# Reshaping a nanobody against a Bacillota N-acetyltransferase

The target was an N-acetyltransferase from Bacillota, or possibly one domain of it.

Target sequence: MKIEYKEGLIVLKDQDEEVGYIKYVRKEENVIDVISTVVHEKYQGQGMAGKLFDALMGYVKDNSLKIIPSCSYIKKKLIKLPNSSDFLHK

The binder was a 120-residue nanobody (VHH).

Starting sequence: EVQLLESGGGLVQPGGSLRLSCAASGFTVSDADMSWVRQAPGKGPEWVSAIFSDGGTTDYADSVKGRFTISRDNSKNTLYLQMNSLRAEDTAVYYCAKYSVVGGYWSEYRGQGTLVTVSS

This is the structural model for those sequences.
Amino acid sequence: MKIEYKEGLIVLKDQDEEVGYIKYVRKEENVIDVISTVVHEKYQGQGMAGKLFDALMGYVKDNSLKIIPSCSYIKKKLIKLPNSSDFLHK
Amino acid sequence: EVQLLESGGGLVQPGGSLRLSCAASGFTVSDADMSWVRQAPGKGPEWVSAIFSDGGTTDYADSVKGRFTISRDNSKNTLYLQMNSLRAEDTAVYYCAKYSVVGGYWSEYRGQGTLVTVSS
Repeated sequence: MKIEYKEGLIVLKDQDEEVGYIKYVRKEENVIDVISTVVHEKYQGQGMAGKLFDALMGYVKDNSLKIIPSCSYIKKKLIKLPNSSDFLHK
Repeated sequence: EVQLLESGGGLVQPGGSLRLSCAASGFTVSDADMSWVRQAPGKGPEWVSAIFSDGGTTDYADSVKGRFTISRDNSKNTLYLQMNSLRAEDTAVYYCAKYSVVGGYWSEYRGQGTLVTVSS
């Protein structure tokens, strides 16, 4: 499986087929508002949202971003991290 | 002003039980996403449990699943952590945390913590 990055979008693909995506809106240069997480029905129940979350965290770390978790799935995942305060916008 | 005050910590024998409380002010506990986080001496913080504003969905770290129960009492505006079958590795300072969006930005509020010592 591959991850593709576009401004506002992180996409998980299985070869040529889209598995799911995370959609975000850039609020500031270093702040993104993560607004939705989608896994297409065919791929649900297989841990694909977790793979998208891991890709988001790598992207955030590599770019020193802060997150506004408007997406409830992402919010719940962030709260459960032991270092969740590292991603708070101040 | 958001304030969180943890209590209920103490010394307990292995296999024992404690109930931690987190008295909240400045917000309604049922409207918030809240968690318990612990920090053992000389170690980094470890997430323990959360209760979410989406109707009270709960989740637990694997290390405490089946032994700890997070709950809240809206009439007392208080969050609880019932800890059963305590082990030496549960020894830590336990913090209550509240999450919100303030001024368009995601923020965390944390109390002062309460010490739990599990020892013979």

The site on the target combined helical residues, including K75, K76, I79 and K80, with strand residues I68 and P69 and a terminal loop carrying L88, H89 and K90. Residues are numbered sequentially along each chain, without an antibody numbering scheme.

Every structure and binding outcome described here was computed rather than measured. Each round compared a variant with the template, the best design up to that point.

## Round 1: E108D

The substitution E108D shortened a CDR3 glutamate that grazed target S84, S85 and L88. Predicted binding was much weaker, and the variant could not be placed reliably on the target. The charge was preserved, so reach may have mattered, although such faint contacts hardly explained so large a loss.

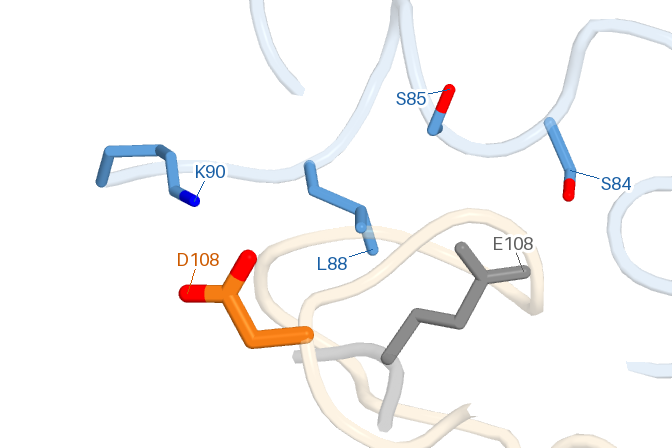
E108D overlaid on the earlier pose, with the old side chain gray, the new one orange, and target S84, S85, L88 and K90 blue. Only one of the repeated predictions is pictured each time, with dashes for its possible hydrogen bonds; the text counts only contacts that most of the models share.

## Round 2: D54E and D59N

In CDR2, D54E lengthened an acid salt-bridged to target K76, and D59N neutralized one bridged to target K80. The pair came out far behind in the prediction, with no dependable binding orientation. Disturbed charge pairing was a plausible cause, but either substitution could have been responsible.

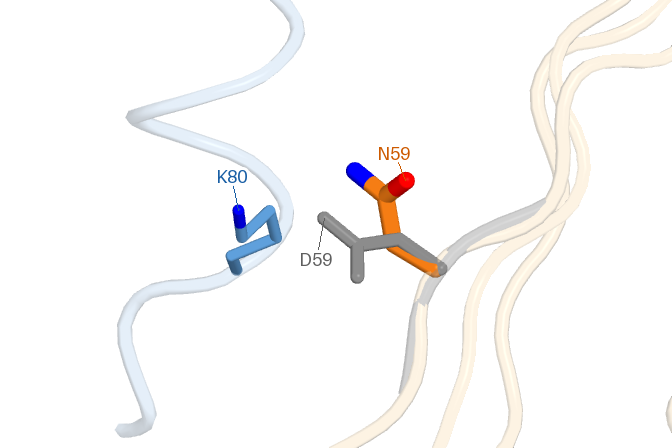
D59N overlaid on the earlier pose, beside target K80.

## Round 3: G104Y

G104Y put a large ring on a CDR3 glycine that only brushed target I68. The variant ranked about level, and the template was retained. The tyrosine lay against target K27, E28 and V31, while binder Y105 lost its hydrogen bond to E28 and its contact with I68. Gains and losses may have cancelled.

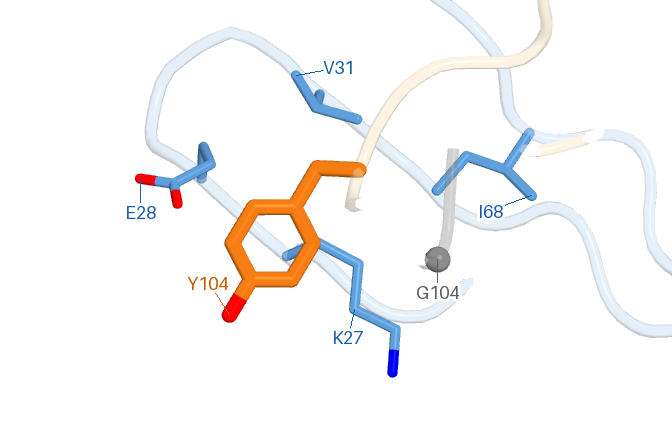
G104Y near target K27, E28, V31 and I68, with the old binder overlaid on the new pose.

## Round 4: S107Y

S107Y enlarged a CDR3 serine in marginal contact with target L88. Predicted binding hardly changed, so the serine stayed. The ring found no lasting partner, which probably limited its value. Elsewhere, binder P45, Y105 and W106 gained contacts and Y105 left target I68, with no apparent net benefit.

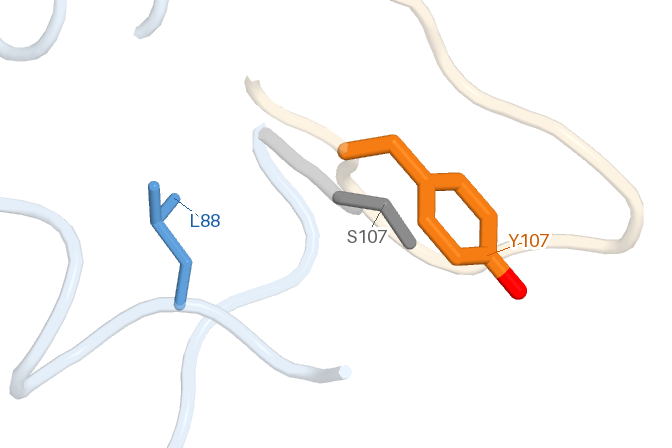
S107Y beside target L88.

## Round 5: W106M

W106M replaced the CDR3 tryptophan resting on target P69, I79 and L88. It ranked worse and was dropped. Methionine reached the same residues and binder P45 met target P82, but binder Y105 lost its hydrogen bond to target E28. A slim, flexible chain probably filled this nonpolar patch less well than a broad ring.

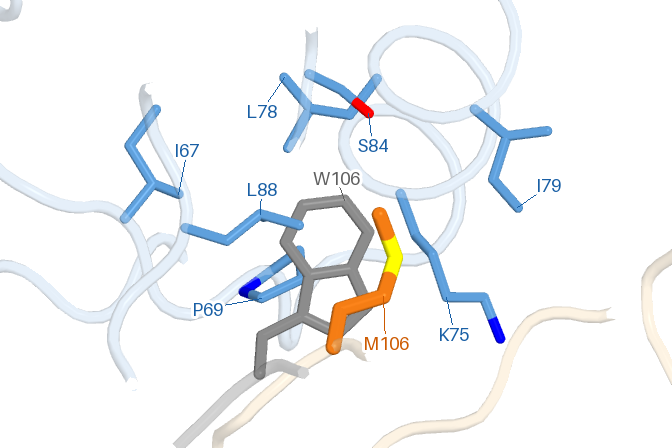
W106M among target residues including P69, K75, I79 and L88.

## Round 6: F52D

F52D introduced an acid where a CDR2 ring leaned on target K76 and I79. This was predicted to destabilize the complex severely, and no trustworthy arrangement emerged. Despite its charged tip, lysine has a hydrocarbon stem, which together with isoleucine probably suited a ring better.

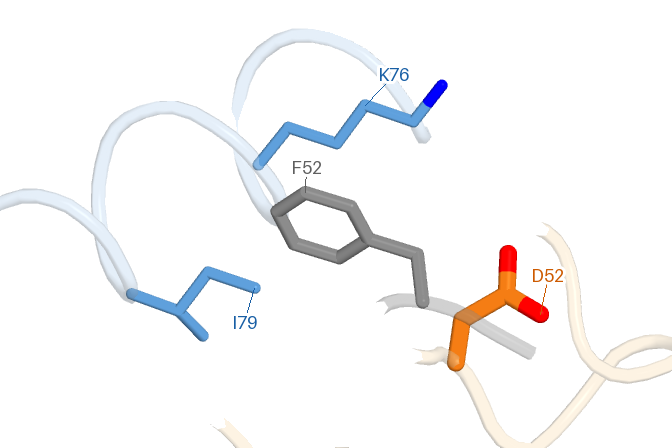
F52D beside target K76 and I79.

## Round 7: S53G and Y105K

S53G removed a CDR2 side chain with no regular target partner. Alongside it, Y105K replaced the CDR3 tyrosine that hydrogen-bonded to target E28 and touched I68 and H89. Predicted binding was stronger, and the variant became the template.

The nanobody shifted on the site. Its K105 lay against target K90, its V101 reached target P69, and its W106 formed a backbone-to-backbone hydrogen bond with target H89. Binder G53 had no steady contact. Better seating of CDR3 may have explained the gain, but neither substitution could be credited alone.

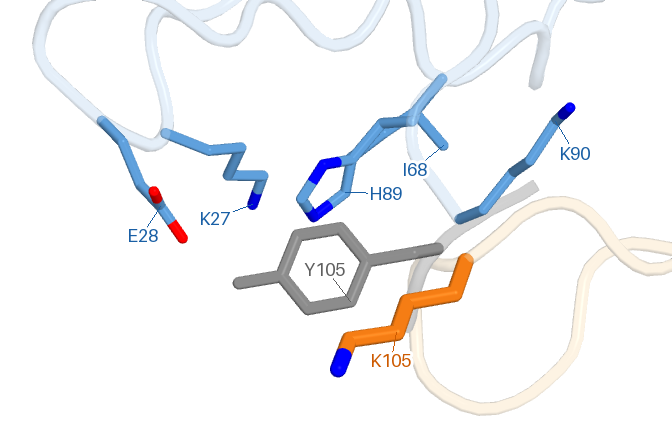
Y105K with target K27, E28, I68, H89 and K90.

## Round 8: D59Q

D59Q exchanged the CDR2 acid bridged to target K80 for a longer, neutral amide. The variant ranked far worse and had no reliable placement. As in round 2, a large loss accompanied removal of this charge, suggesting that the salt bridge helped anchor the nanobody.

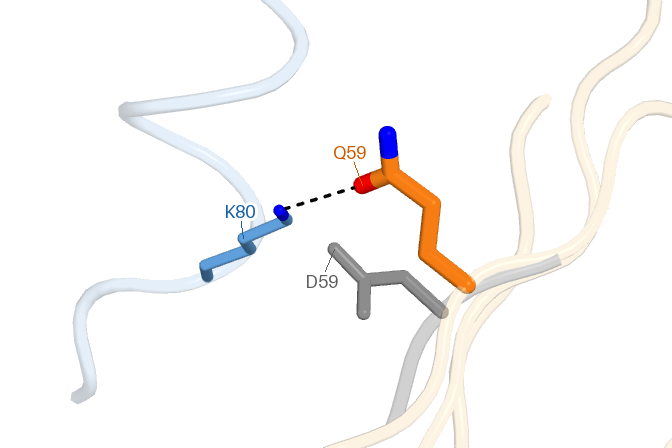
D59Q beside target K80.

## Round 9: F52Y

F52Y added a hydroxyl to the CDR2 ring lying against target K76. It came out ahead in the prediction and was carried forward. Tyrosine preserved the contact with K76 and gained no new partner, so the contacts left the improvement unexplained.

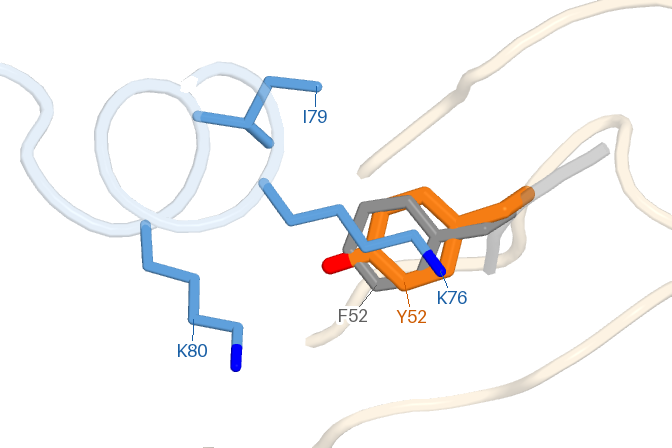
F52Y with target K76, I79 and K80.

## Round 10: Y52E

Y52E replaced that same ring beside target K76 with glutamate. Predicted binding became far weaker, with no convincing docked arrangement. Acids of both lengths had now fared badly here, suggesting that an opposite charge could not stand in for aromatic packing.

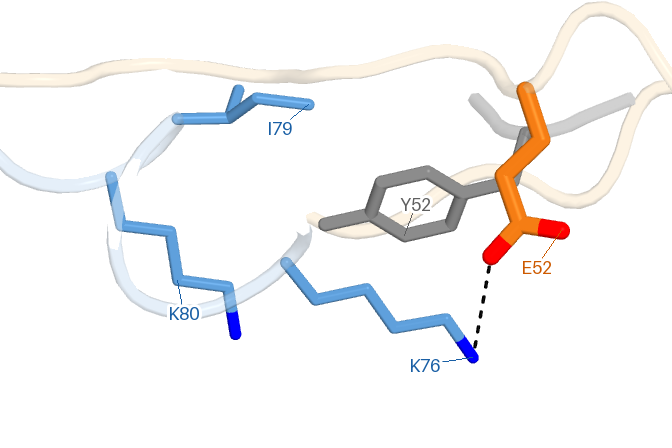
Y52E with target K76, I79 and K80.

## Round 11: S35A

S35A removed the hydroxyl from a CDR1 serine that skimmed target I79. The ranking was essentially unchanged, and the substitution was not kept. Alanine remained just as peripheral, while binder V37 gained contact with target P82 and binder V101 lost target P69. The hydroxyl seemed to contribute little.

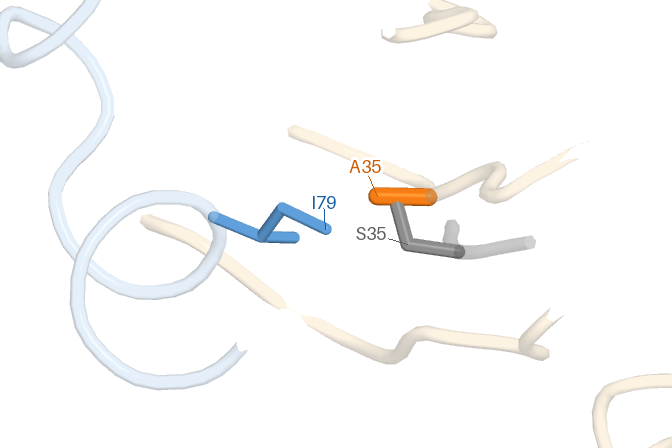
S35A near target I79.

## Round 12: K105V

K105V put a short, branched residue in place of the CDR3 lysine alongside target K90. It fell far behind in the prediction. Valine touched target H89 instead, binder V101 lost target P69, and binder D33 gained packing against target K75. The lost reach or the branching near the backbone may have unsettled the loop.

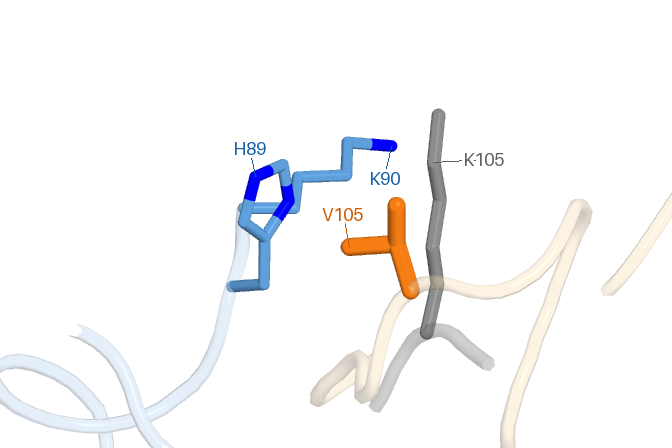
K105V beside target H89 and K90.

## Round 13: V101L

V101L extended the CDR3 valine touching target P69. This was predicted to stabilize the complex, and it entered the template. Leucine covered target I68 as well as P69, so its extra length probably buried more of the nonpolar strand surface.

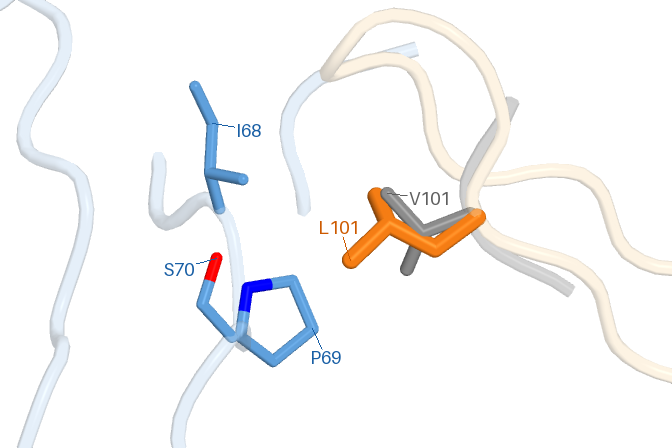
V101L with target I68, P69 and S70.

## Round 14: G53S and L101F

G53S restored serine at a CDR2 position without steady contacts, while L101F enlarged the leucine on target I68 and P69. Together they ranked far worse. Serine still had no partner and phenylalanine kept leucine's neighbors, so the contacts gave no explanation. An ill-fitting ring, reduced backbone freedom in CDR2, or both could have been involved.

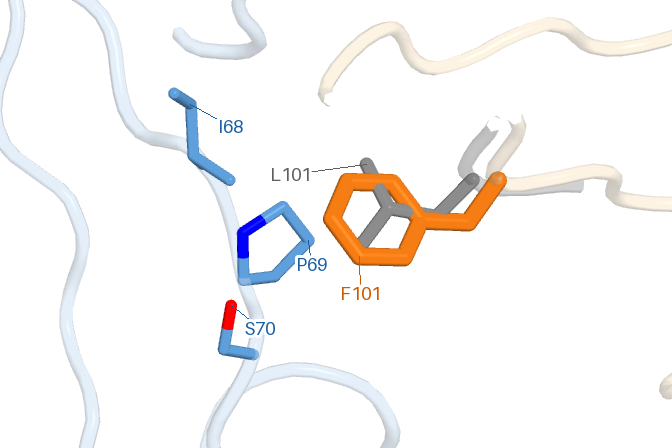
L101F with target I68, P69 and S70.

## Round 15: W106V

W106V shrank the tryptophan that now touched target P69, K75, I79, L88 and K90 and shared a backbone hydrogen bond with H89. Much weaker binding was predicted. Valine kept that bond and the contacts with P69 and L88 but lost the rest. Target I79 also lost binder W47 while gaining binder D33. The backbone bond apparently could not make up for the missing ring surface.

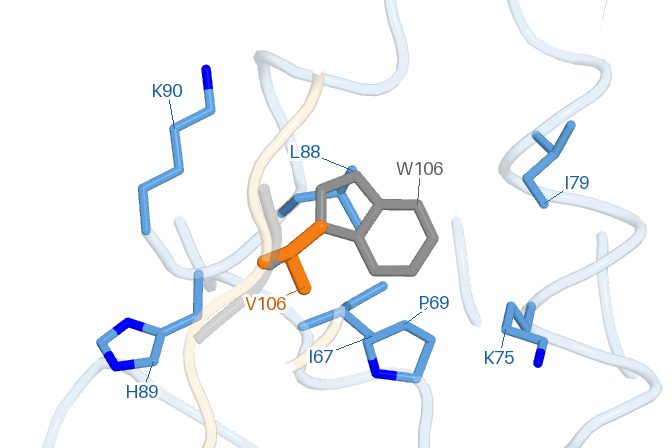
W106V among target residues including P69, K75, I79, L88, H89 and K90.

## Round 16: K105Q and W106R

K105Q neutralized the lysine against target H89 and K90, and W106R put a charge in place of the tryptophan spanning target P69, I79 and L88. The variant came out far behind in the prediction. Both new residues only grazed the target's terminal loop, and binder L101 lost target I68. Arginine probably suited this nonpolar, lysine-rimmed patch poorly, though its effect was not isolated.

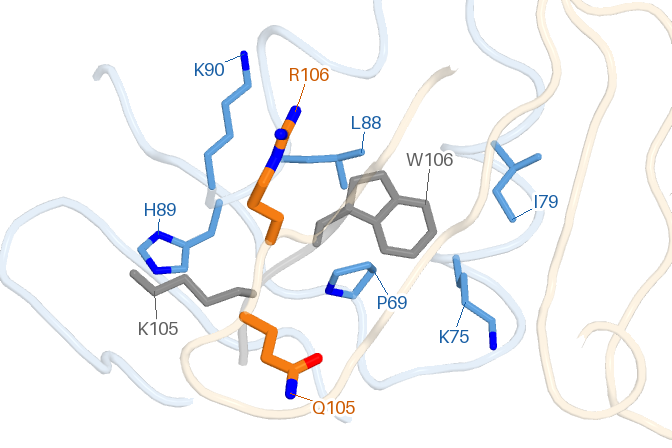
K105Q and W106R with target P69, K75, I79, L88, H89 and K90.

## Round 17: W106D

W106D placed a small acid where the tryptophan covered the same patch and touched target K75 and K90. It was predicted to destabilize the complex greatly, leaving the nanobody's position uncertain. The nearby lysines presumably could not offset the lost packing and the cost of burying a charge.

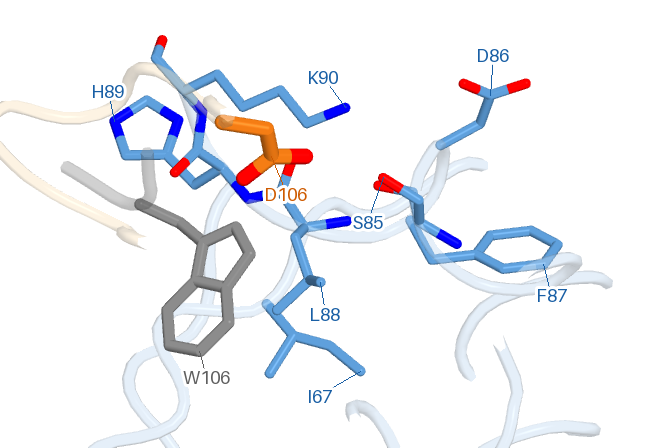
W106D overlaid on the earlier pose, near target residues including I67, L88, H89 and K90.

## Round 18: Y52F

Y52F took the hydroxyl off the CDR2 ring against target K76. The two designs ranked about equally, so the template kept tyrosine. Phenylalanine touched target K76 and I79, while binder W47 lost its contact with I79. The advantage of tyrosine in round 9 may therefore have depended on the surrounding sequence.

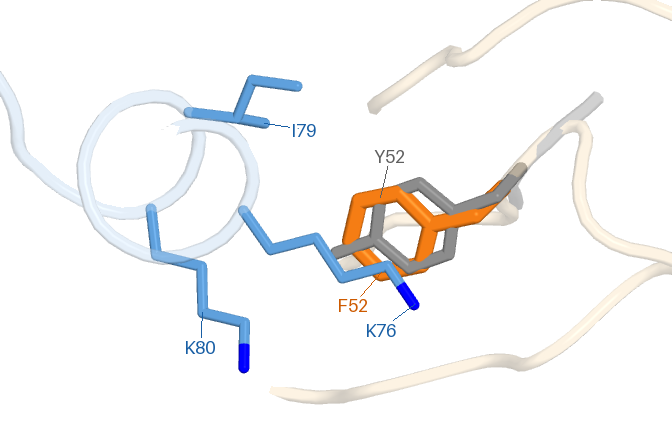
Y52F with target K76, I79 and K80.

## The final design

The best design came from round 13 and carried F52Y, S53G, V101L and Y105K. It ranked far better than the starting nanobody, and its interface was predicted with confidence.

Final sequence: EVQLLESGGGLVQPGGSLRLSCAASGFTVSDADMSWVRQAPGKGPEWVSAIYGDGGTTDYADSVKGRFTISRDNSKNTLYLQMNSLRAEDTAVYYCAKYSLVGGKWSEYRGQGTLVTVSS

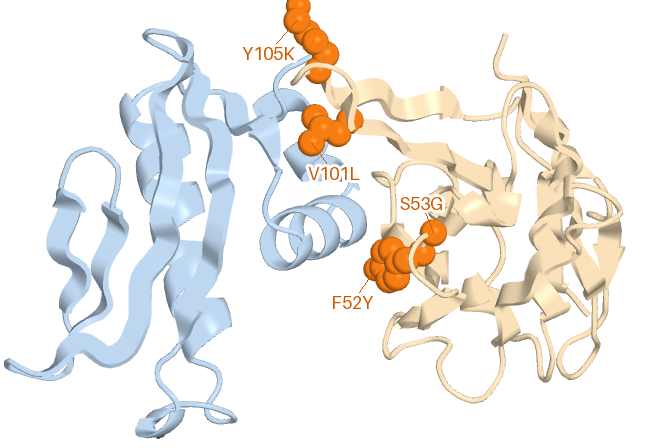
The final complex, with the target pale blue, the binder pale orange, and side chains that differ from the start as orange spheres.

## What this target wants from a binder

In CDR3, the predictions favored tryptophan at binder position 106, spread across target P69, I79 and L88 with its backbone bonded to H89. They also favored leucine at 101, over target I68 and P69, and lysine at 105, along target H89 and K90. That lysine arrived together with glycine at 53.

On the helical face, the predictions favored an aromatic ring at binder position 52 against target K76, and aspartate at 59 paired with target K80. Binder E108, hydrogen-bonded to target S85 in the final model, was preferred over aspartate when tested in the starting design. Binder D33 bridged to target K75, and binder P45, W47 and Y99 added packing, but these positions were never varied.

The predictions argued against acids at binder position 52, neutral amides at 59, valine at 105, and smaller or charged residues at 106. Extra bulk at 104 or 107 brought no gain. Although the site was rich in lysines, trading aromatic packing for negative charge was consistently disfavored.